# A helical minibinder against a Firestonebacteria HPr domain

The surface this binder covers is a mostly helical patch on an HPr domain-containing protein from a Candidatus Firestonebacteria bacterium. Methionine, valine, leucine and alanine side chains lie there alongside arginine, histidine, serine and glutamate. The binder is a 65-residue miniprotein whose two helices are joined by a loop.

Target sequence, which may be one domain of the full protein: MLSQEITIVNRLGLHARAAAQLVRMANEYPCDIHLDKDGQVSNAKSVMEVLMLGATAGTSIKVSADGEKEDEALKAIVALFDARFHELE

Starting binder sequence: SEEEEEEEDEIEEDIELLIELYEQYREFMEERKDKLGEEDLKEIGKEYIEEMKELIEEIKEKLQQ

Computed backbone of the complex, before any changes:
């Protein structure tokens, strides 16, 4: 299992479109992927669970990947956060 | 044109996302209606519905371009 803490940098945070990108990315990998916000843990492969985190800009999230291709999964997801989900702000 | 096709693909993807959100909402509420109090279900559903409304507005804006 690998994990990394990130800070949300896109202005709208994990809103519907950003959540969808995250979920589609996570579903490309066979490993278990979770988001932890202040002890609230969500399955990164479920758009509803991701939305229910209510994660806004400036929020710290711990991303974890456990299983086959966990390195690739974690790097891809962190890169998506760092790219601000390809949003202009 | 390529630009017009990209925009139509984005709208189609947004619509597919909206359908998925609705289906997951239905499953979530059905699975939990016996376990959660009515007020808790209503609060969770309200936040989810607001996210769907925001996506609908984005789709409407794209259709106006």
């Amino acid at each position: 299992m690998l994990s990394q803490e990130i800070t949300i940098v896109n202005r709208l945070g994990l809103h519907a479109r950003a959540a969808a990108q995250l979920v589609r990315m996570a579903n490309e990998y066979p490993c278990d992927i979770h988001l932890d916000k202040d002890g609230q843990v969500s399955n990164a492969k479920s758009v509803m669970e991701v939305l229910m985190l209510g994660a806004t800009a400036g929020t710290s999230i711990k991303v974890s990947a456990d299983g086959e291709k966990e390195d690739e999964a974690l790097k891809a997801i962190v890169a998506l956060f760092d790219a601000r989900f390809h949003e202009l702000e | 044109s390529e630009e017009e096709e990209e925009e139509e693909d984005e709208i189609e993807e947004d619509i597919e996302l909206l359908i998925e959100l609705y289906e997951q909402y239905r499953e979530f509420m059905e699975e939990r209606k016996d376990k959660l109090g009515e007020e808790d279900l209503k609060e969770i559903g309200k936040e989810y519905i607001e996210e769907m409304k925001e996506l609908i507005e984005e789709i409407k804006e794209k259709l106006q371009q």

All structures and outcomes here are computed predictions, and none has been tested by experiment. Each trial makes one or two substitutions in the baseline, the best design so far, and is compared with it.

## Trial 1: L55A/K62I

The prediction for L55A/K62I is impaired binding to the target. Both substitutions lie in binder helix 2, where one trims a leucine and the other replaces a positive charge with a branched hydrocarbon. Neither the starting design nor the variant can be placed reliably on the target, so contacts offer no explanation. The starting design remains the baseline.

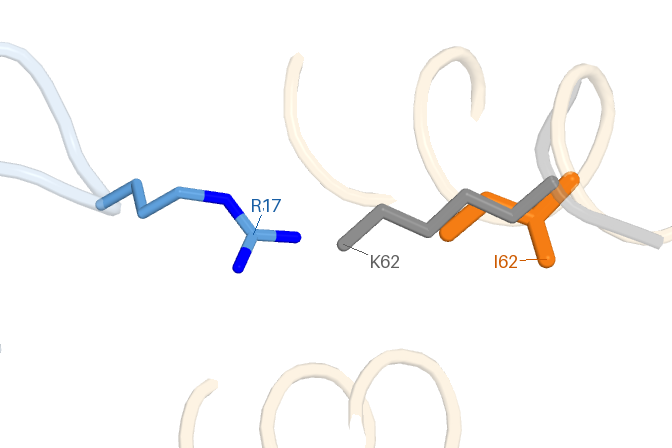
K62I near target Arg17, with the old side chain in gray, the new one in orange and the target's residues in blue. In every panel, a dashed line is a polar contact in that particular model; only those that persist from model to model count as bonds in the text.

## Trial 2: L17Y/E51K

Checked in silico, L17Y/E51K looks like a downgrade. It puts a larger, more polar aromatic side chain in helix 1 and reverses a charge in helix 2. The binding geometry is uncertain before and after, and either substitution could be responsible. Neither is kept.

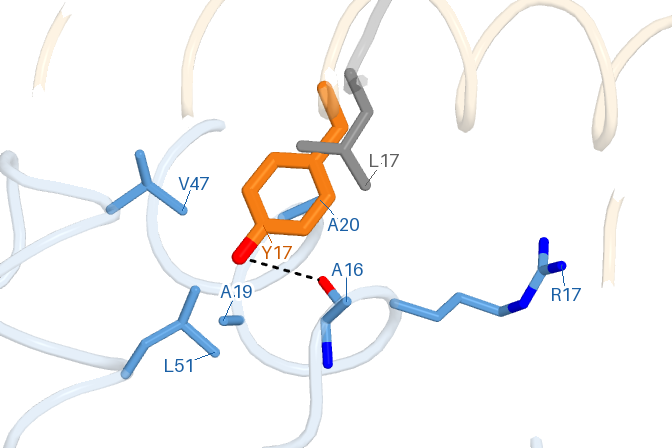
L17Y among target Ala16, Arg17, Ala19, Ala20, Val47 and Leu51.

## Trial 3: L17F/Q24R

Modelled with the target, the L17F/Q24R variant is seemingly a weaker binder. Both helix 1 side chains grow, one becoming aromatic and the other positively charged. With no dependable picture of the complex, the decline cannot be traced to an interaction, and the baseline stands.

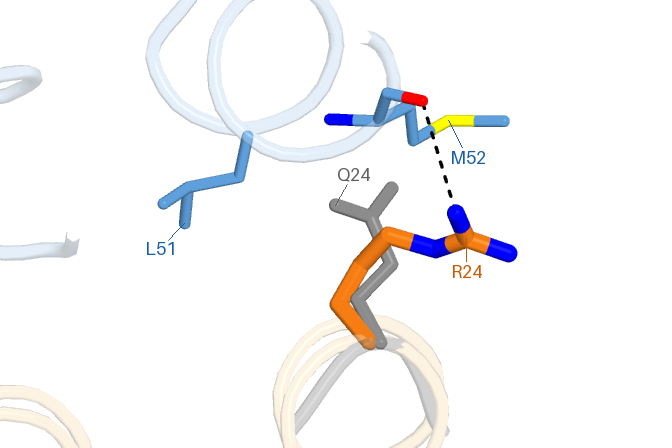
Q24R near target Leu51 and Met52, with the old binder superimposed on the new pose.

## Trial 4: I44A

For I44A, the model predicts poorer binding. Alanine suits a helix well but removes most of the hydrophobic bulk at this helix 2 position. That bulk may be useful, although neither design is positioned firmly enough to show where. Binder Ile44 stays.

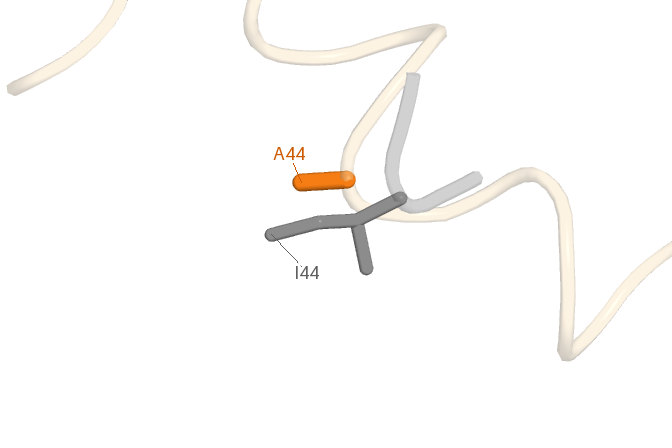
I44A, with the old binder overlaid on the new pose and no target residue close enough to draw.

## Trial 5: D14K/F28L

On computational assessment, D14K/F28L looks like a step down. Helix 1 has an acid turned into a base and an aromatic ring exchanged for a smaller aliphatic group. The interface remains unresolved and the two effects cannot be separated, so both substitutions are dropped.

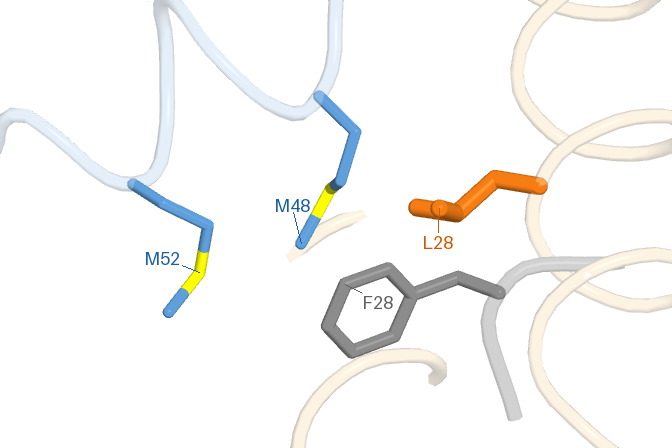
F28L beside target Met48 and Met52.

## Trial 6: L17S/I44V

The modelled L17S/I44V variant appears to bind more weakly. Each helix loses hydrophobic surface. The result is compatible with the cost of shrinking binder Ile44 in trial 4, but the serine could equally account for it, and there are no trustworthy contacts to decide. The baseline is unchanged.

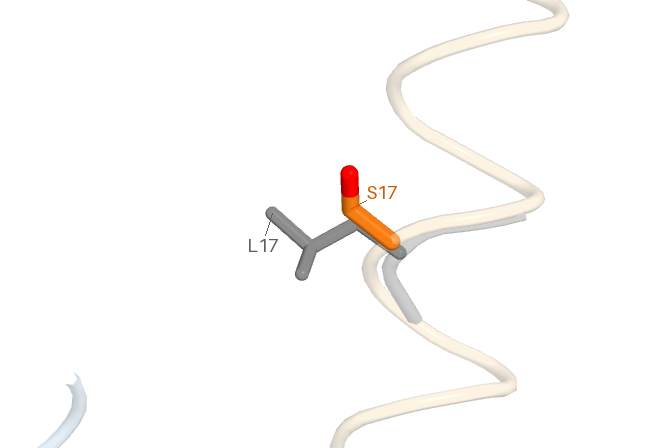
L17S, with the old binder aligned to the new pose and no target residue within drawing distance.

## Trial 7: Y48R

The computed result for Y48R is impaired binding. A flexible, charged side chain replaces an aromatic one in helix 2. As the substitution comes alone, it suggests that this position prefers a ring or tolerates positive charge poorly, though the binder's placement is still uncertain. The tyrosine is retained.

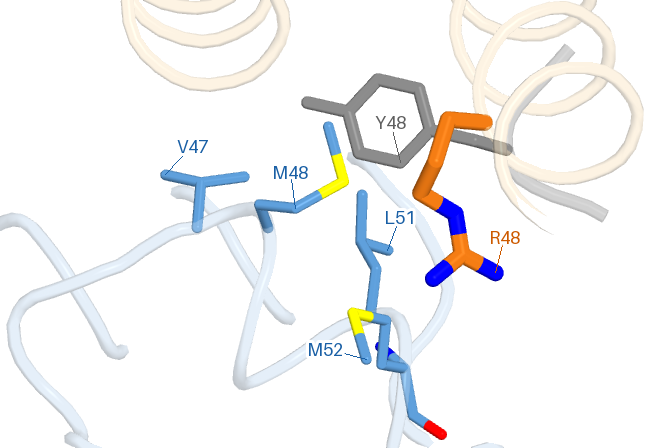
Y48R with target Val47, Met48, Leu51 and Met52.

## Trial 8: Q24Y/Y48R

In silico, Q24Y/Y48R looks like a downgrade. Adding a bulky tyrosine to helix 1 does not make up for the arginine in helix 2, and no convincing complex emerges. The tyrosine's own effect is unknown. The starting design is still the baseline.

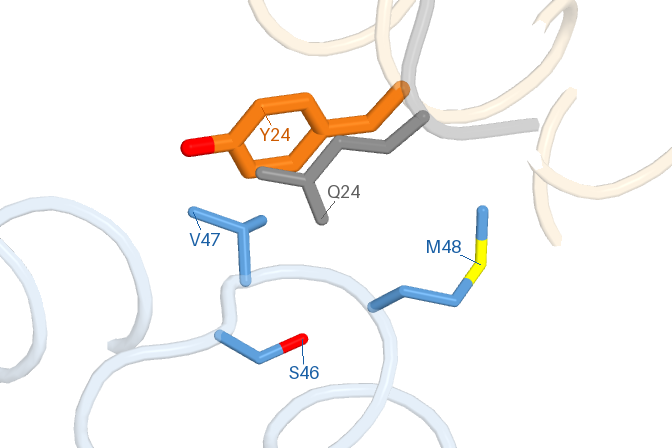
Q24Y beside target Ser46, Val47 and Met48.

## Trial 9: E16R/E58P

Modelled in complex, the E16R/E58P variant is seemingly a stronger binder. It has a defined position on the target, yet neither binder Arg16 in helix 1 nor binder Pro58 in helix 2 makes a persistent contact there, so direct interactions do not explain the gain.

Removing two glutamates may ease repulsion within this very acidic binder, and proline may bend or end helix 2 near its C terminus. Both ideas are inferences, and neither substitution is tested alone. The pair enters the baseline.

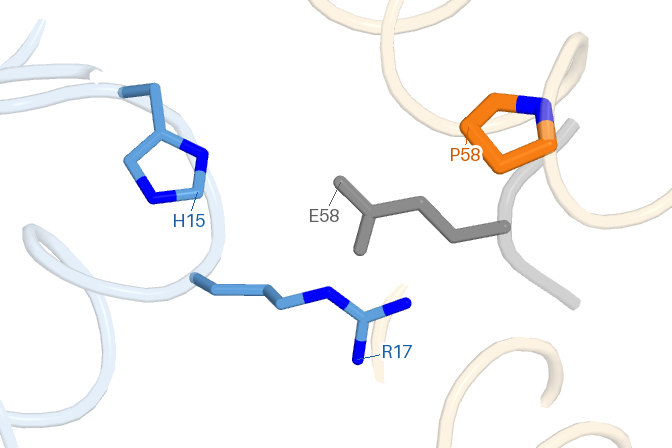
E58P with target His15 and Arg17.

## Trial 10: D14Q/F28Y

The prediction for D14Q/F28Y is reduced binding. In the baseline's helix 1, Asp14 forms a salt bridge with target Arg17, and binder Phe28 rests against target Met48. The variant no longer has a reliable placement. Glutamine cannot supply the charge for that bridge, and tyrosine brings a hydroxyl to a hydrophobic contact. Either could be costly, and neither is carried forward.

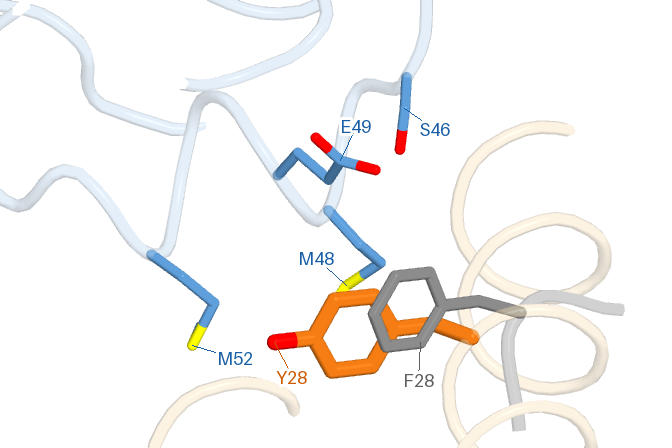
F28Y among target Ser46, Met48, Glu49 and Met52.

## Trial 11: R32K

Checked computationally, R32K looks like a wash. Binder Arg32, in helix 1, forms a salt bridge with target Glu49, whereas the shorter lysine keeps the charge but finds no lasting partner. The contact between binder Tyr48 and target Met48 also disappears. That so little changes overall suggests the bridge is dispensable in this design. The baseline keeps its arginine.

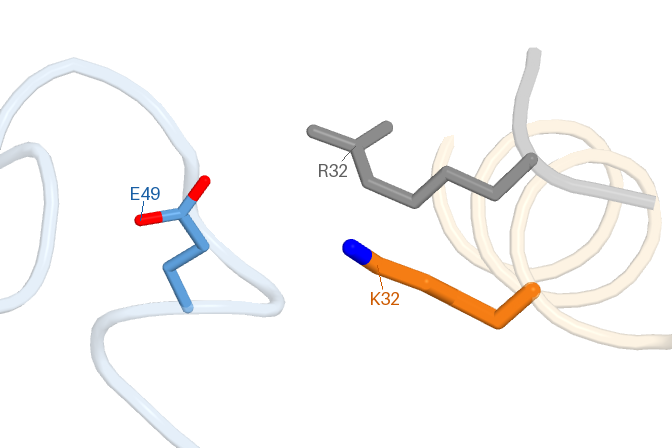
R32K near target Glu49.

## Trial 12: Y48F/E50K

The Y48F/E50K variant, as modelled, appears to bind more strongly. In helix 2, binder Phe48 lies against target Met48 just as the tyrosine does, while binder position 50 has no consistent target contact as either glutamate or lysine.

A ring without a hydroxyl may suit the nonpolar methionine better, which would also fit the poor showing of arginine here. The lysine may instead help by offsetting neighbouring acids on the binder. The credit cannot be divided, and both join the baseline.

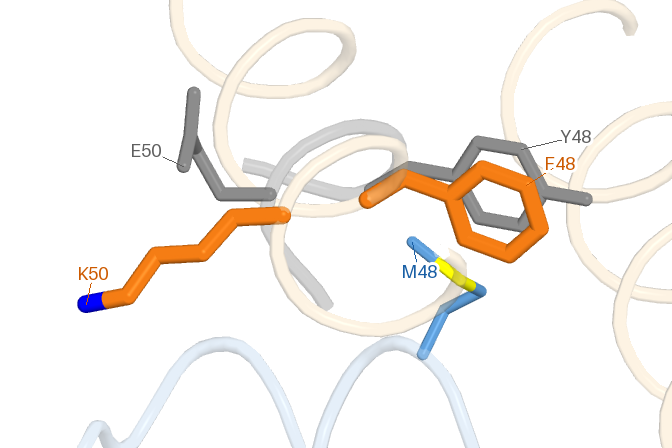
Y48F/E50K with target Met48.

## Trial 13: L17F/Q24L

For L17F/Q24L, the model predicts severely impaired binding. In the baseline's helix 1, Leu17 lies against target Arg17, and binder Gln24 touches target Val47. With both replaced, the complex becomes ill defined. Phenylalanine may be too bulky for the first site, or leucine poorly matched to the second, even beside a valine. Both are discarded.

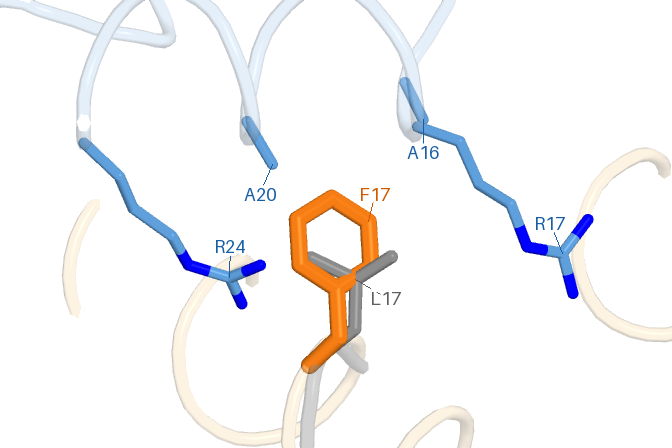
L17F near target Ala16, Arg17, Ala20 and Arg24, with the variant superimposed on the earlier design's pose.

## Trial 14: Q24S

Checked in silico, Q24S looks like a major upgrade. Binder Ser24 preserves the contact with target Val47 and adds hydrogen bonding to the backbone of target Val47 and Met48. Elsewhere on helix 1, binder Glu13 gains a salt bridge to target Arg24, and binder Phe28 now also reaches target Glu49 and Met52. Binder Leu21 loses touch with target Val47.

A plausible reading is that a short side chain lets the helix settle against the target while its hydroxyl satisfies exposed backbone groups. This fits the setbacks with the larger arginine, tyrosine and leucine, although each of those comes with a second substitution. Q24S is carried forward.

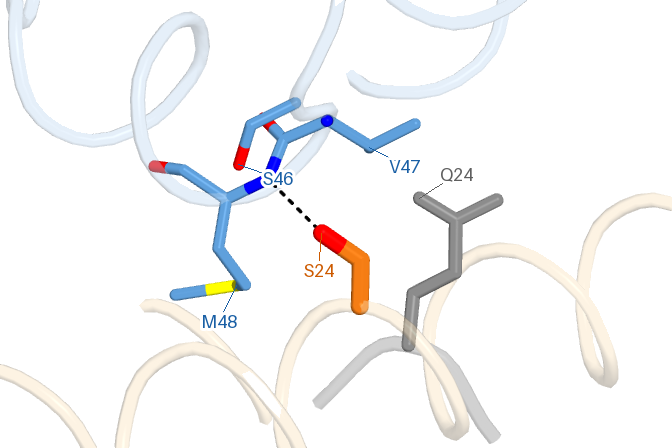
Q24S beside target Ser46, Val47 and Met48.

## Trial 15: D34G/G45L

Modelled with the target, the D34G/G45L variant is seemingly a stronger binder. Neither binder position 34, in the loop, nor 45, in helix 2, engages the target steadily before or after. Binder Glu47, however, gains a contact with target Leu51.

The benefit is probably indirect: glycine can ease a turn, and leucine favors a helix far more than glycine does. Which matters more is unresolved, and the baseline takes both.

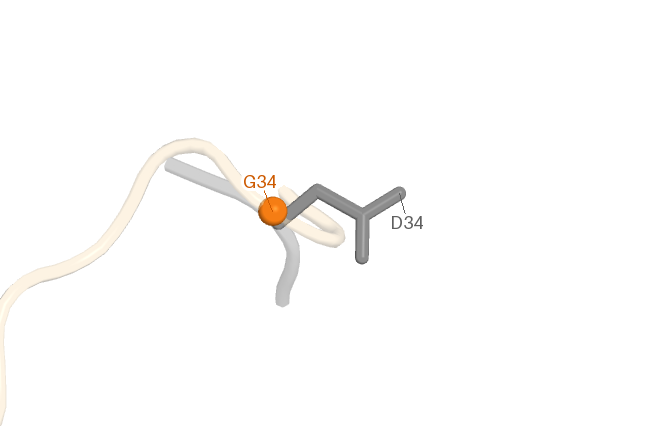
D34G, with no target residue near enough to be shown.

## Trial 16: L17N

The computed result for L17N is greatly impaired binding. Binder Leu17, in helix 1, lies against target Arg17, and with asparagine in its place the binder has no dependable position. Arginine's hydrocarbon stem offers a nonpolar surface that a short amide would cover poorly. Variants with tyrosine, phenylalanine or serine here also fare worse, suggesting that both shape and hydrophobicity matter, though only asparagine is tested alone. The leucine stays.

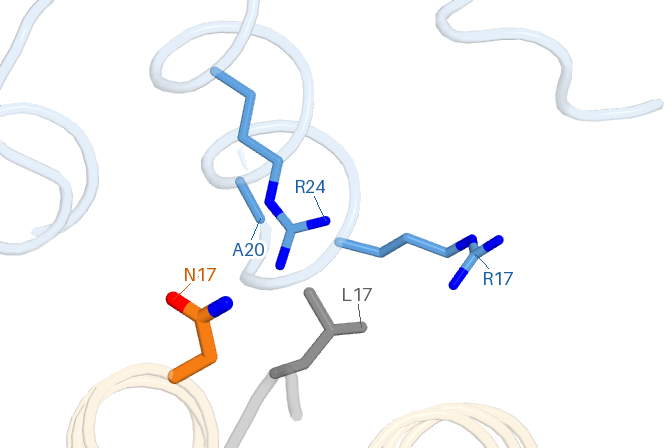
L17N with target Arg17, Ala20 and Arg24.

## The design with E16R/Q24S/D34G/G45L/Y48F/E50K/E58P

The best design overall is the baseline from trial 15. It is predicted to bind far better than the starting design, with a confidently modelled interface.

Final binder sequence: SEEEEEEEDEIEEDIRLLIELYESYREFMEERKGKLGEEDLKEILKEFIKEMKELIEPIKEKLQQ

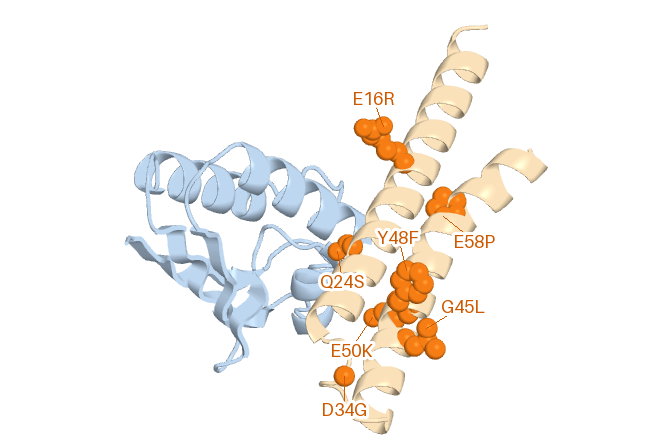
The whole final complex, with the target in pale blue, the binder in pale orange and side chains that differ from the start as orange spheres.

## What this target wants from a binder

The predictions favor hydrophobic cover for the target's methionines. Binder Tyr25, Phe28 and Phe48 gather around target Met48, while binder Phe28, Ile44 and Glu47 meet target Met52. Beside this cluster, they favor a small hydrogen-bonding residue at binder position 24, where serine engages the backbone of target Val47 and Met48 and gives the clearest gain from a single substitution.

At the target's arginines, the favored arrangement combines acids with an aliphatic side chain. Binder Asp14 pairs with target Arg17 while binder Leu17 lies against it, and binder Glu13 and Glu20 pair with target Arg24. From helix 2, binder Glu51 hydrogen bonds to the backbone of target Ala16, binder Glu54 hydrogen bonds to target His15, and binder Leu55 covers target Ala16 and Arg17. The bridge from binder Arg32 to target Glu49 seems less important, and binder Glu31 sits near that same acid, a possible repulsion that no trial examines.

The predictions argue against asparagine at binder position 17, alanine at 44 and arginine at 48. Less directly, since the evidence comes from paired substitutions, they discourage aromatic rings at binder position 17, larger side chains at 24, and replacing Asp14 and Phe28 together. They also favor some substitutions with no lasting target contact, so the binder's loop, helix stability and charge balance deserve attention alongside the interface.